The target was a lysozyme inhibitor LprI family protein from Pseudomonas.

Target sequence: MRFYLFAFGLTALVAFQPAFAMDEEDYSATFNTCLDESKGTTRDMLSCISAETKLQDTRLNEAYQNTMATFSDLQKAKLKETQRLWIKYRDANCSLYTNATGGTIDALNTASCLLDMTKARADELSRFTEQDPSL

Starting minibinder sequence: QRRRSVLARIRRVTKRNVERLLERAREHGVSEAEGIEVDYDDFTITDAEGRRHDLLEFYFRYAEYALDR

Predicted structure:
């Protein structure tokens, strides 16, 4: 009752919140526009993916540095090793698509794999600085 | 979490563009555009003679029929 006028505005905003059913697949608005405006050429779509990969790589590097700044020396060493292993895994995993069919989809699959994994890792590392891990 | 991948976005955009292009080709009486079957998972196309092609290479054969830019 105490929030009738203010509560209607707040309730409407809360009702639009997905309640943290977060879409972990949200890429930049620029990426979505780039794909939507493409003419469907492999070159155009690869260019869109490349630009977004640079953005997500920047996000990943920032998340890594922010996490390192908060970690103890022991945890820093673990993160550094985990990141080295992750880079090797990403490159090996995405290489499975290279020349897999002989069609132009192979390049798109490879590039899409690299982008998806880079964003997912950036999201994963960002969680270390967004939440207090109770040990 | 690859279920909402970049590839799914590429399929959506590709489907939209291919469907628009083929519809315009049919409107202009291009008989080869009839009987086309598209596989958006494998990115292949089956033409009216039953031959399979790479979808993205075949798509540009009809690019001149994208009359409204």

All structures and binding outcomes described here were predicted by computer, and none was measured.

The first candidate carried Asp54Met, in the binder's third strand, and was predicted to be deleterious. The edit exchanged a short, charged side chain for a longer hydrophobic one. Neither this candidate nor the starting design could be placed on the target with confidence, so no contact could account for the difference.

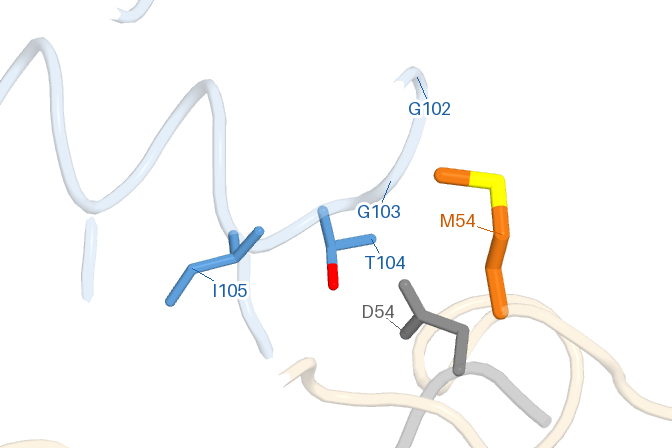
Binder edit Asp54Met is shown with target Gly102, Gly103, Thr104 and Ile105, with the old side chain gray, the new one orange and target residues blue. Throughout, dashed lines are the polar contacts of just the one model drawn; the text goes by what most predictions agree on, which may be fewer bonds.

Val6Arg in the first helix, combined with Leu56Thr and Glu57Leu in the second, was also predicted to be deleterious. Two hydrophobic side chains became polar and an acidic one became hydrophobic, but the binding mode remained too uncertain to interpret.

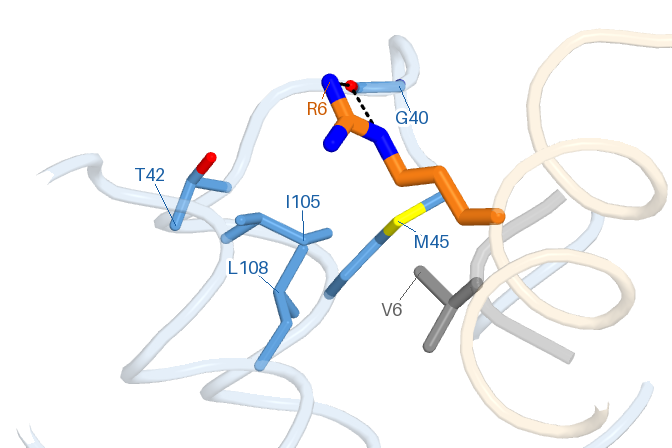
Binder edit Val6Arg is shown with target Thr42, Met45, Ile105 and Leu108, the old binder laid onto the new pose.

The next candidate paired Arg12Gln in the first helix with Phe60Ile in the second, with a neutral predicted effect. Removing a positive charge and an aromatic ring still yielded no reliable complex, and the starting sequence remained the best design so far.

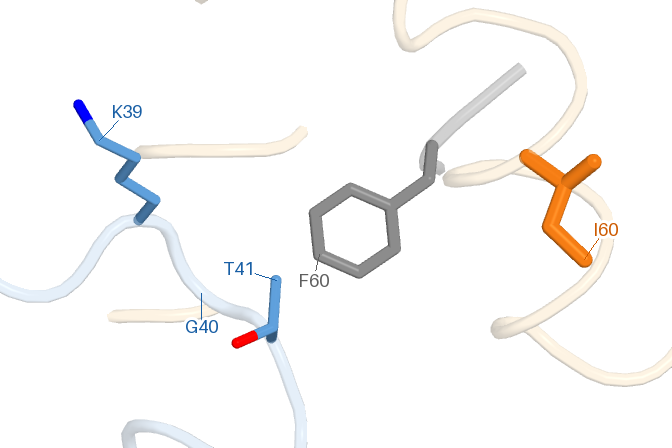
Binder edit Phe60Ile is shown with target Lys39, Gly40 and Thr41.

For Asp54Gln, the prediction was deleterious. Glutamine kept this strand position polar while lengthening the side chain and removing its charge. No dependable contacts were available to explain the result.

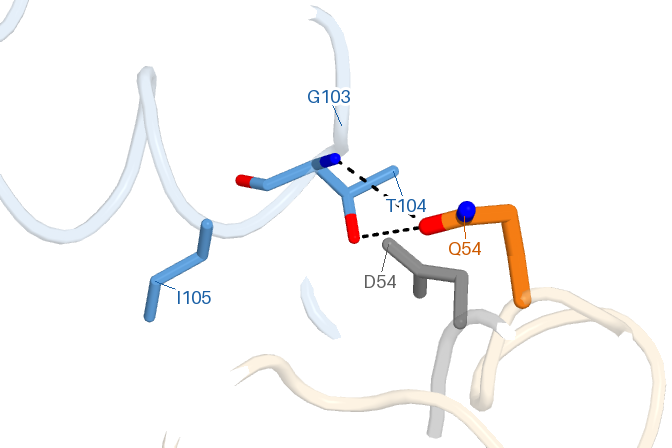
Binder edit Asp54Gln is shown with target Gly103, Thr104 and Ile105.

Asp54Asn, together with Arg9Gln in the first helix, was likewise predicted to be deleterious. Asparagine is close to aspartate in size, which hinted that the charge at position 54 mattered, although the second edit and the unresolved pose left this in doubt.

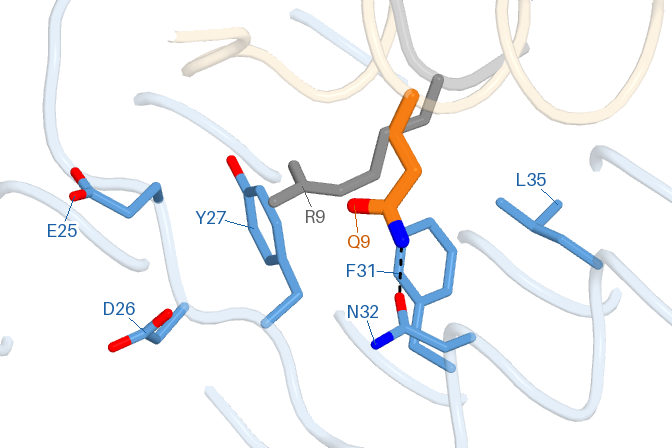
Binder edit Arg9Gln is shown with target Asp26, Tyr27, Asn32 and Leu35.

Ile10Val was predicted to be neutral. It trimmed one carbon from a hydrophobic side chain in the first helix without settling how the binder met the target, and was not retained.

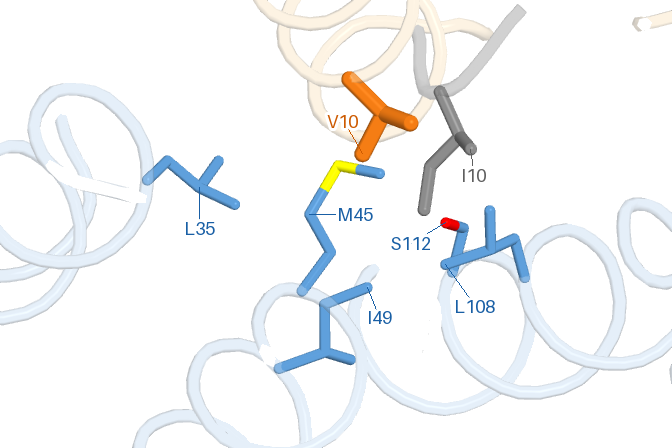
Binder edit Ile10Val is shown with target Leu35, Met45, Ile49 and Leu108.

A candidate combining Ser5Arg, in the loop before the first helix, with Arg12His and Asn17Leu, within that helix, drew a deleterious prediction. Its position on the target was again uncertain, and the three effects could not be separated.

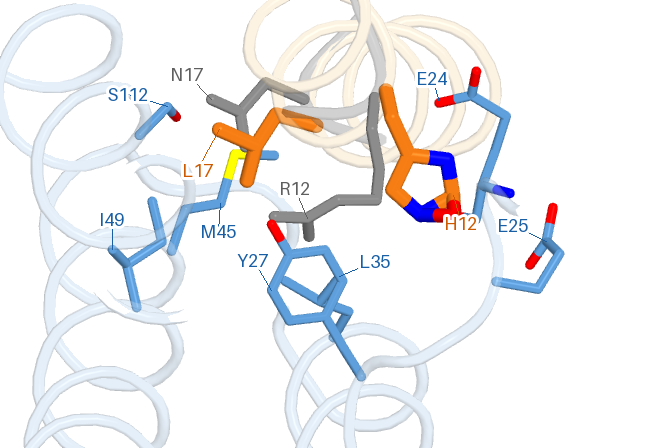
Binder edits Asn17Leu and Arg12His are shown with target Glu24, Glu25, Tyr27 and Leu35, the old binder laid onto the new pose.

Arg9Lys and Thr14Val, both in the first helix, were together predicted to be beneficial, and this candidate became the best design so far. A well-defined complex now emerged. Binder Lys9 formed a salt bridge with target Asp26, hydrogen-bonded to target Asn32 and lay against target Tyr27 and Leu35, while binder Val14 rested on target Met45. Lysine offers a charged tip for polar partners and a hydrocarbon stem for nonpolar ones. Valine resembles threonine with a methyl in place of the hydroxyl, which plausibly suited the methionine better. Neither edit was tested alone.

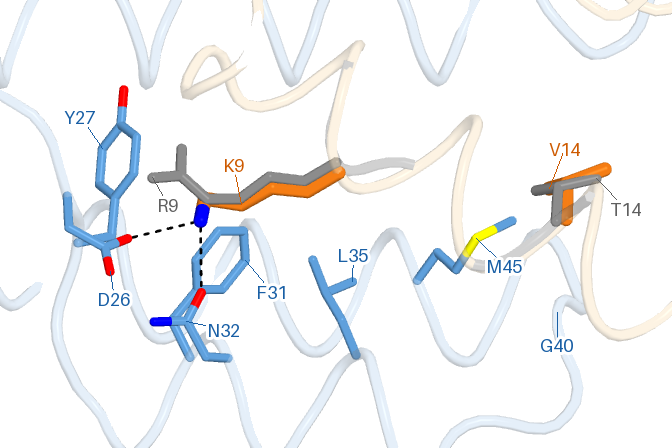
Binder edits Arg9Lys and Thr14Val are shown with target Asp26, Tyr27, Asn32, Leu35 and Met45.

Asp42Gly in a loop and Phe43Tyr in the second strand were predicted to be jointly neutral, and were not kept. Glycine gave up the aspartate's marginal contact with target Ile105. The phenylalanine had covered target Ile105 and Leu108, whereas tyrosine met only Ile105. Elsewhere, binder Lys9 left target Tyr27 and binder Leu7 settled against target Asn109 and Ser112, so gains and losses may have cancelled.

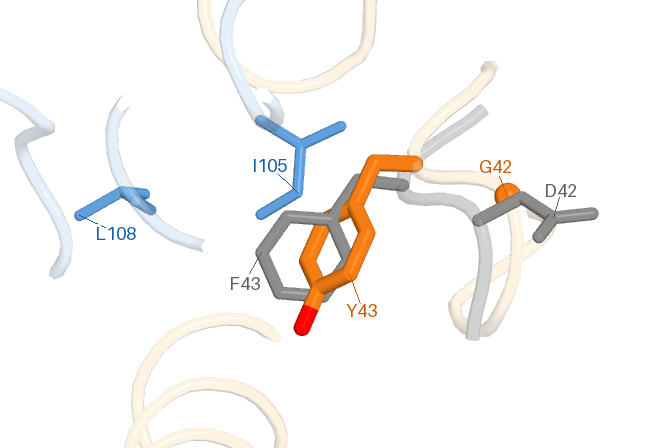
Binder edits Phe43Tyr and Asp42Gly are shown with target Ile105 and Leu108.

Val6Met was predicted to be strongly deleterious. From the first helix, the valine had nestled among target Tyr27, Phe31, Ile49, Ser112, Leu115 and Asp116, with a backbone hydrogen bond to Asp116. With methionine, the complex could no longer be modelled reliably. This largely hydrophobic pocket probably had too little room for a longer side chain.

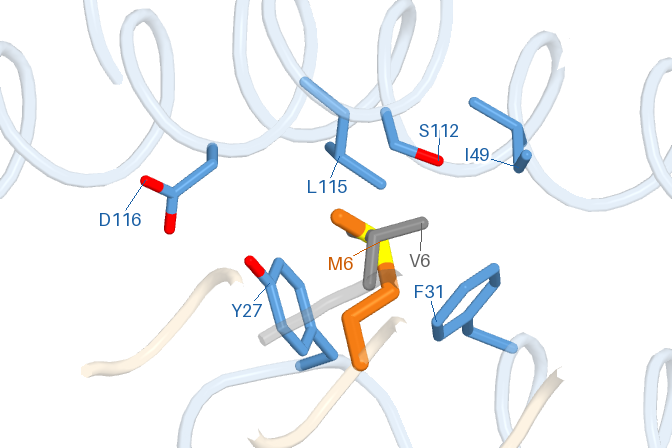
Binder edit Val6Met is shown with target Tyr27, Phe31, Ile49, Ser112, Leu115 and Asp116.

The combination of Arg16Pro, Asn17Met and Leu56His also had a strongly deleterious predicted effect. In the first helix, binder Arg16 had made a salt bridge with target Asp36 and a hydrogen bond to its backbone, and binder Asn17 had leaned on target Lys39. Binder Leu56, in the second helix, had only grazed target Gly40, Thr42, Thr104 and Leu108. The edited binder had no defined placement. Proline was a plausible cause, since it removes the charge and disrupts helices, but its effect was not isolated.

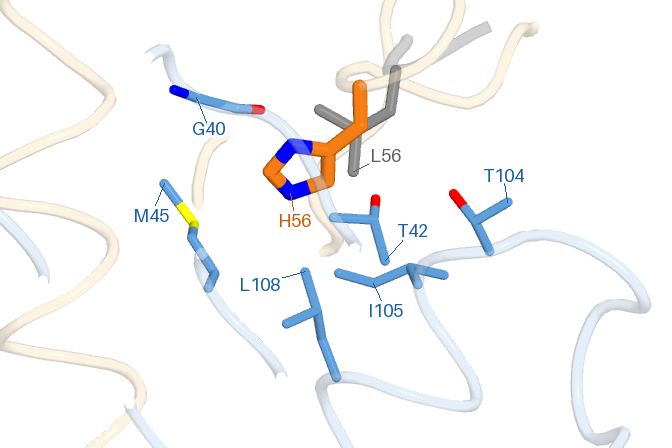
Binder edit Leu56His is shown with target Gly40, Thr42, Thr104 and Leu108.

On its own, Val13Pro was predicted to be strongly deleterious. The valine had lain against target Leu35, and the pose became unreliable once it was replaced. Proline cannot donate a backbone hydrogen bond, so it probably distorted the first helix, which carried much of the interface.

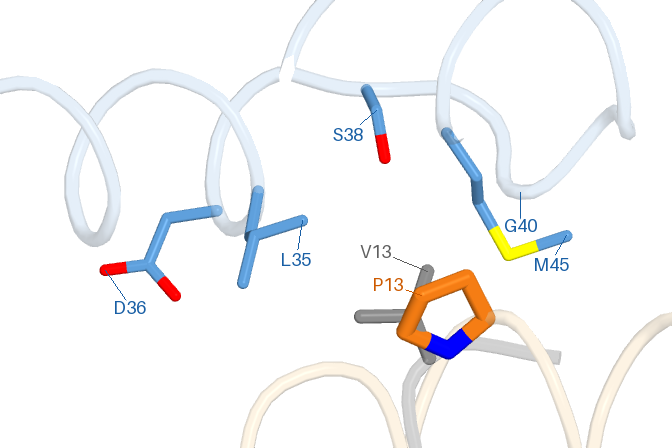
Binder edit Val13Pro is shown with target Leu35, Asp36 and Met45.

Leu7Met, also in the first helix, was predicted to be strongly beneficial and was carried forward. Leucine had merely brushed target Ile105, Asn109 and Ser112. Methionine packed against all three and also reached target Leu108. Its longer, unbranched chain appeared to span a gap that leucine left open, in contrast to the close fit at neighbouring position 6.

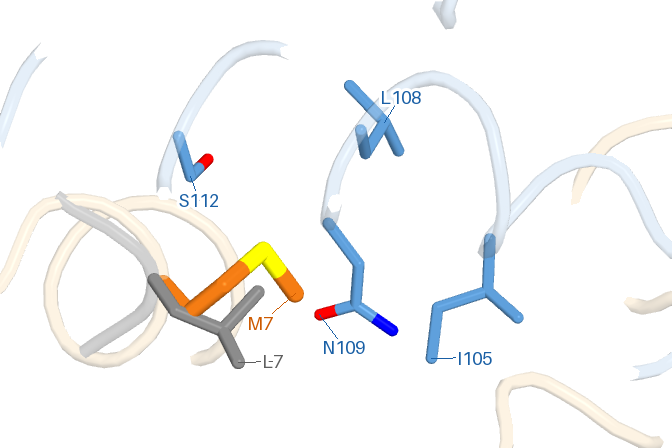
Binder edit Leu7Met is shown with target Ile105, Leu108, Asn109 and Ser112.

The reversal Met7Leu, accompanied by Asp42His in the loop, was predicted to be deleterious. Position 7 lost target Leu108 and returned to its glancing contacts, while histidine, like aspartate, scarcely reached target Ile105. Binder Phe60 gained a contact with target Thr41, which apparently did not compensate. Given the preceding candidate, the loss of methionine was the likelier cause.

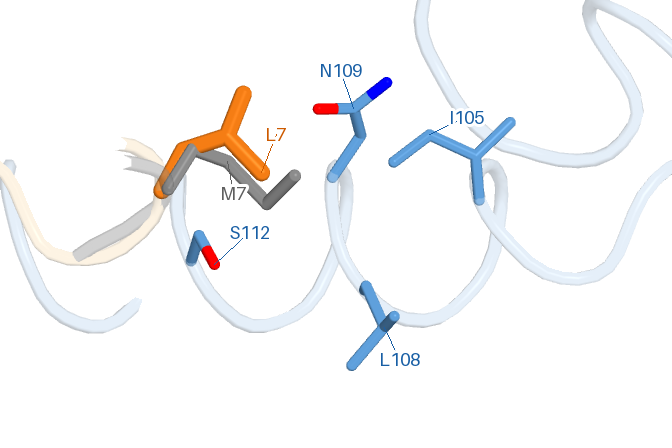
Binder edit Met7Leu is shown with target Ile105, Leu108, Asn109 and Ser112.

Leu21Ala in the first helix, with Tyr62Phe and Glu64Arg in the second, was predicted to be beneficial, and all three edits entered the best design so far. None of these positions held a lasting contact with the target before or after. However, binder Arg4 gained a hydrogen bond to the backbone of target Glu24, binder Tyr59 met target Gly40, and binder Ile10 shifted from target Ile49 and Leu108 to Leu35. The edits may have acted indirectly, by adjusting how the helices sat.

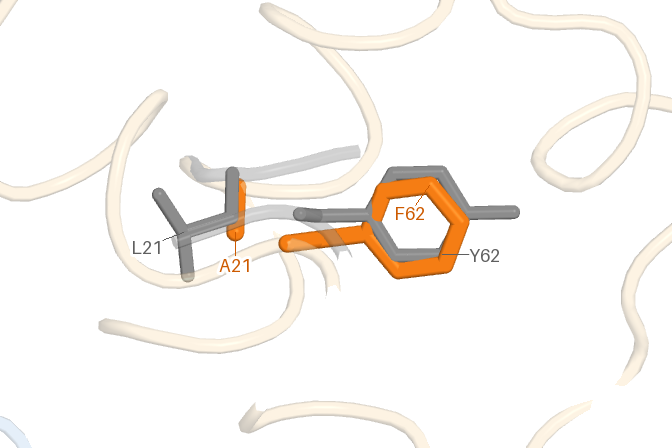
Binder edits Leu21Ala and Tyr62Phe are shown, with no target residue close enough to be drawn.

A beneficial prediction also followed Ala25Met in the first helix and Phe60Ala in the second, and both were retained. Neither position engaged the target consistently in either form, and the only contact change was that binder Leu67 left target Lys39. The contacts therefore did not explain the gain.

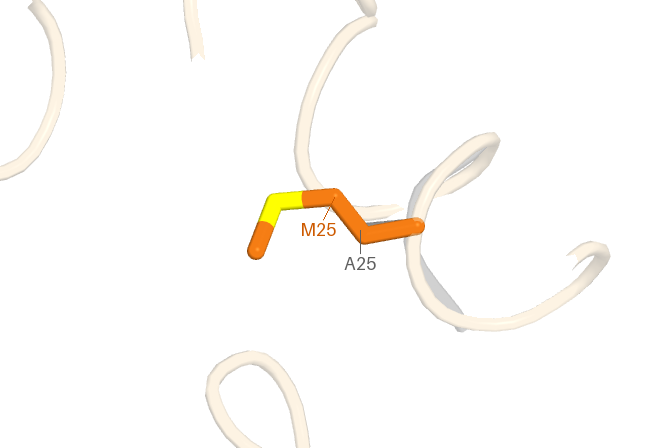
Binder edit Ala25Met is shown, with no target residue close enough to be drawn.

Glu23Ala in the first helix and Phe43Leu in the second strand were predicted to be neutral, leaving the best design so far unchanged. Position 23 stayed clear of the target. Leucine at 43, like tyrosine earlier, kept target Ile105 but lost Leu108. Binder Met7 also lost target Ile105, while binder Lys9 gained target Phe31. Position 43 thus seemed to accept several bulky side chains.

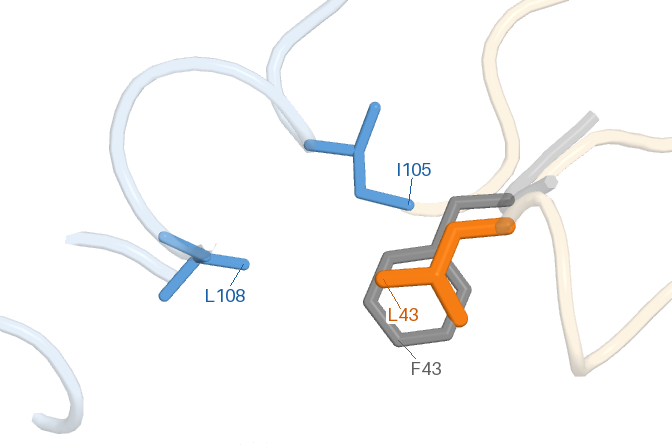
Binder edit Phe43Leu is shown with target Ile105 and Leu108.

Met7Asn with Asp54His was predicted to be strongly deleterious. Asparagine replaced the methionine's broad packing with a hydrogen bond to target Ser112. Binder Asp54 had rested against target Thr104 and hydrogen-bonded to both its backbone and side chain, whereas histidine lay against target Thr101, Gly102 and Gly103 without those bonds. Binder Ile10 moved from target Leu35 to Leu108, and binder Phe43 lost Leu108. New contacts from binder Arg16 to the backbone of target Asp36 and from binder Leu56 to target Ile105 apparently could not offset this. Either edit could have been responsible, as both removed substantial interactions.

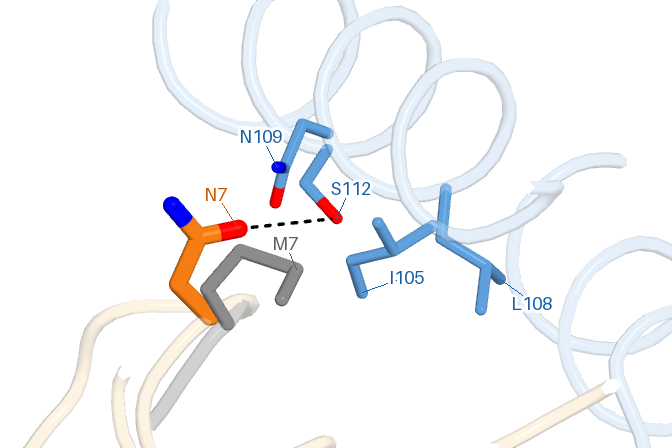
Binder edit Met7Asn is shown with target Ile105, Leu108, Asn109 and Ser112.

The best design overall carried Leu7Met, Arg9Lys, Thr14Val, Leu21Ala, Ala25Met, Phe60Ala, Tyr62Phe and Glu64Arg. It had a confidently modelled interface and was predicted to bind far better than the starting design.

Final sequence: QRRRSVMAKIRRVVKRNVERALERMREHGVSEAEGIEVDYDDFTITDAEGRRHDLLEFYARFARYALDR

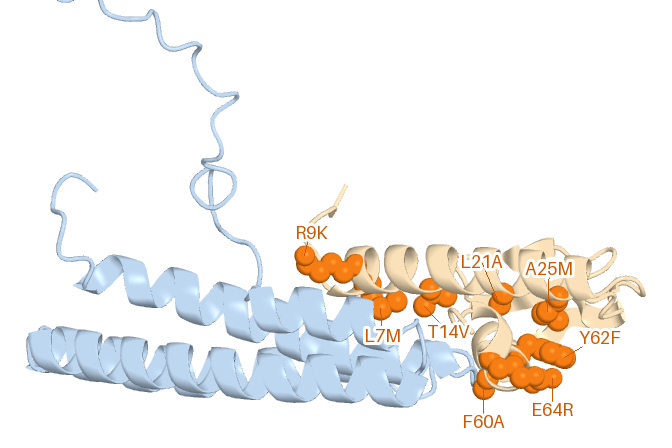
The final complex is shown with the target pale blue, the binder pale orange and side chains that differ from the start as orange spheres.

For this target, the predictions favored an unbroken first helix with a closely fitted hydrophobic face. That face comprised a compact valine at position 6, in the pocket around target Phe31, Ile49 and Leu115; a long, flexible methionine at 7, reaching target Ile105 and Leu108; and branched residues at 10, 13 and 14, covering target Leu35 and Met45. Alongside it, binder Lys9 and Arg16 supplied positive charges for target Asp26 and Asp36, and binder Asn17 and Tyr59 met target Lys39.

Beyond that helix, the predictions favored a bulky, largely nonpolar residue at 43 against target Ile105, and aspartate at 54 to hydrogen-bond with target Thr104, which binder Glu57 also touched. They argued against proline within the first helix, longer side chains at 6, leucine or a short polar residue at 7, and the replacements tried for Asp54, although some of this evidence came from combined edits or uncertain poses.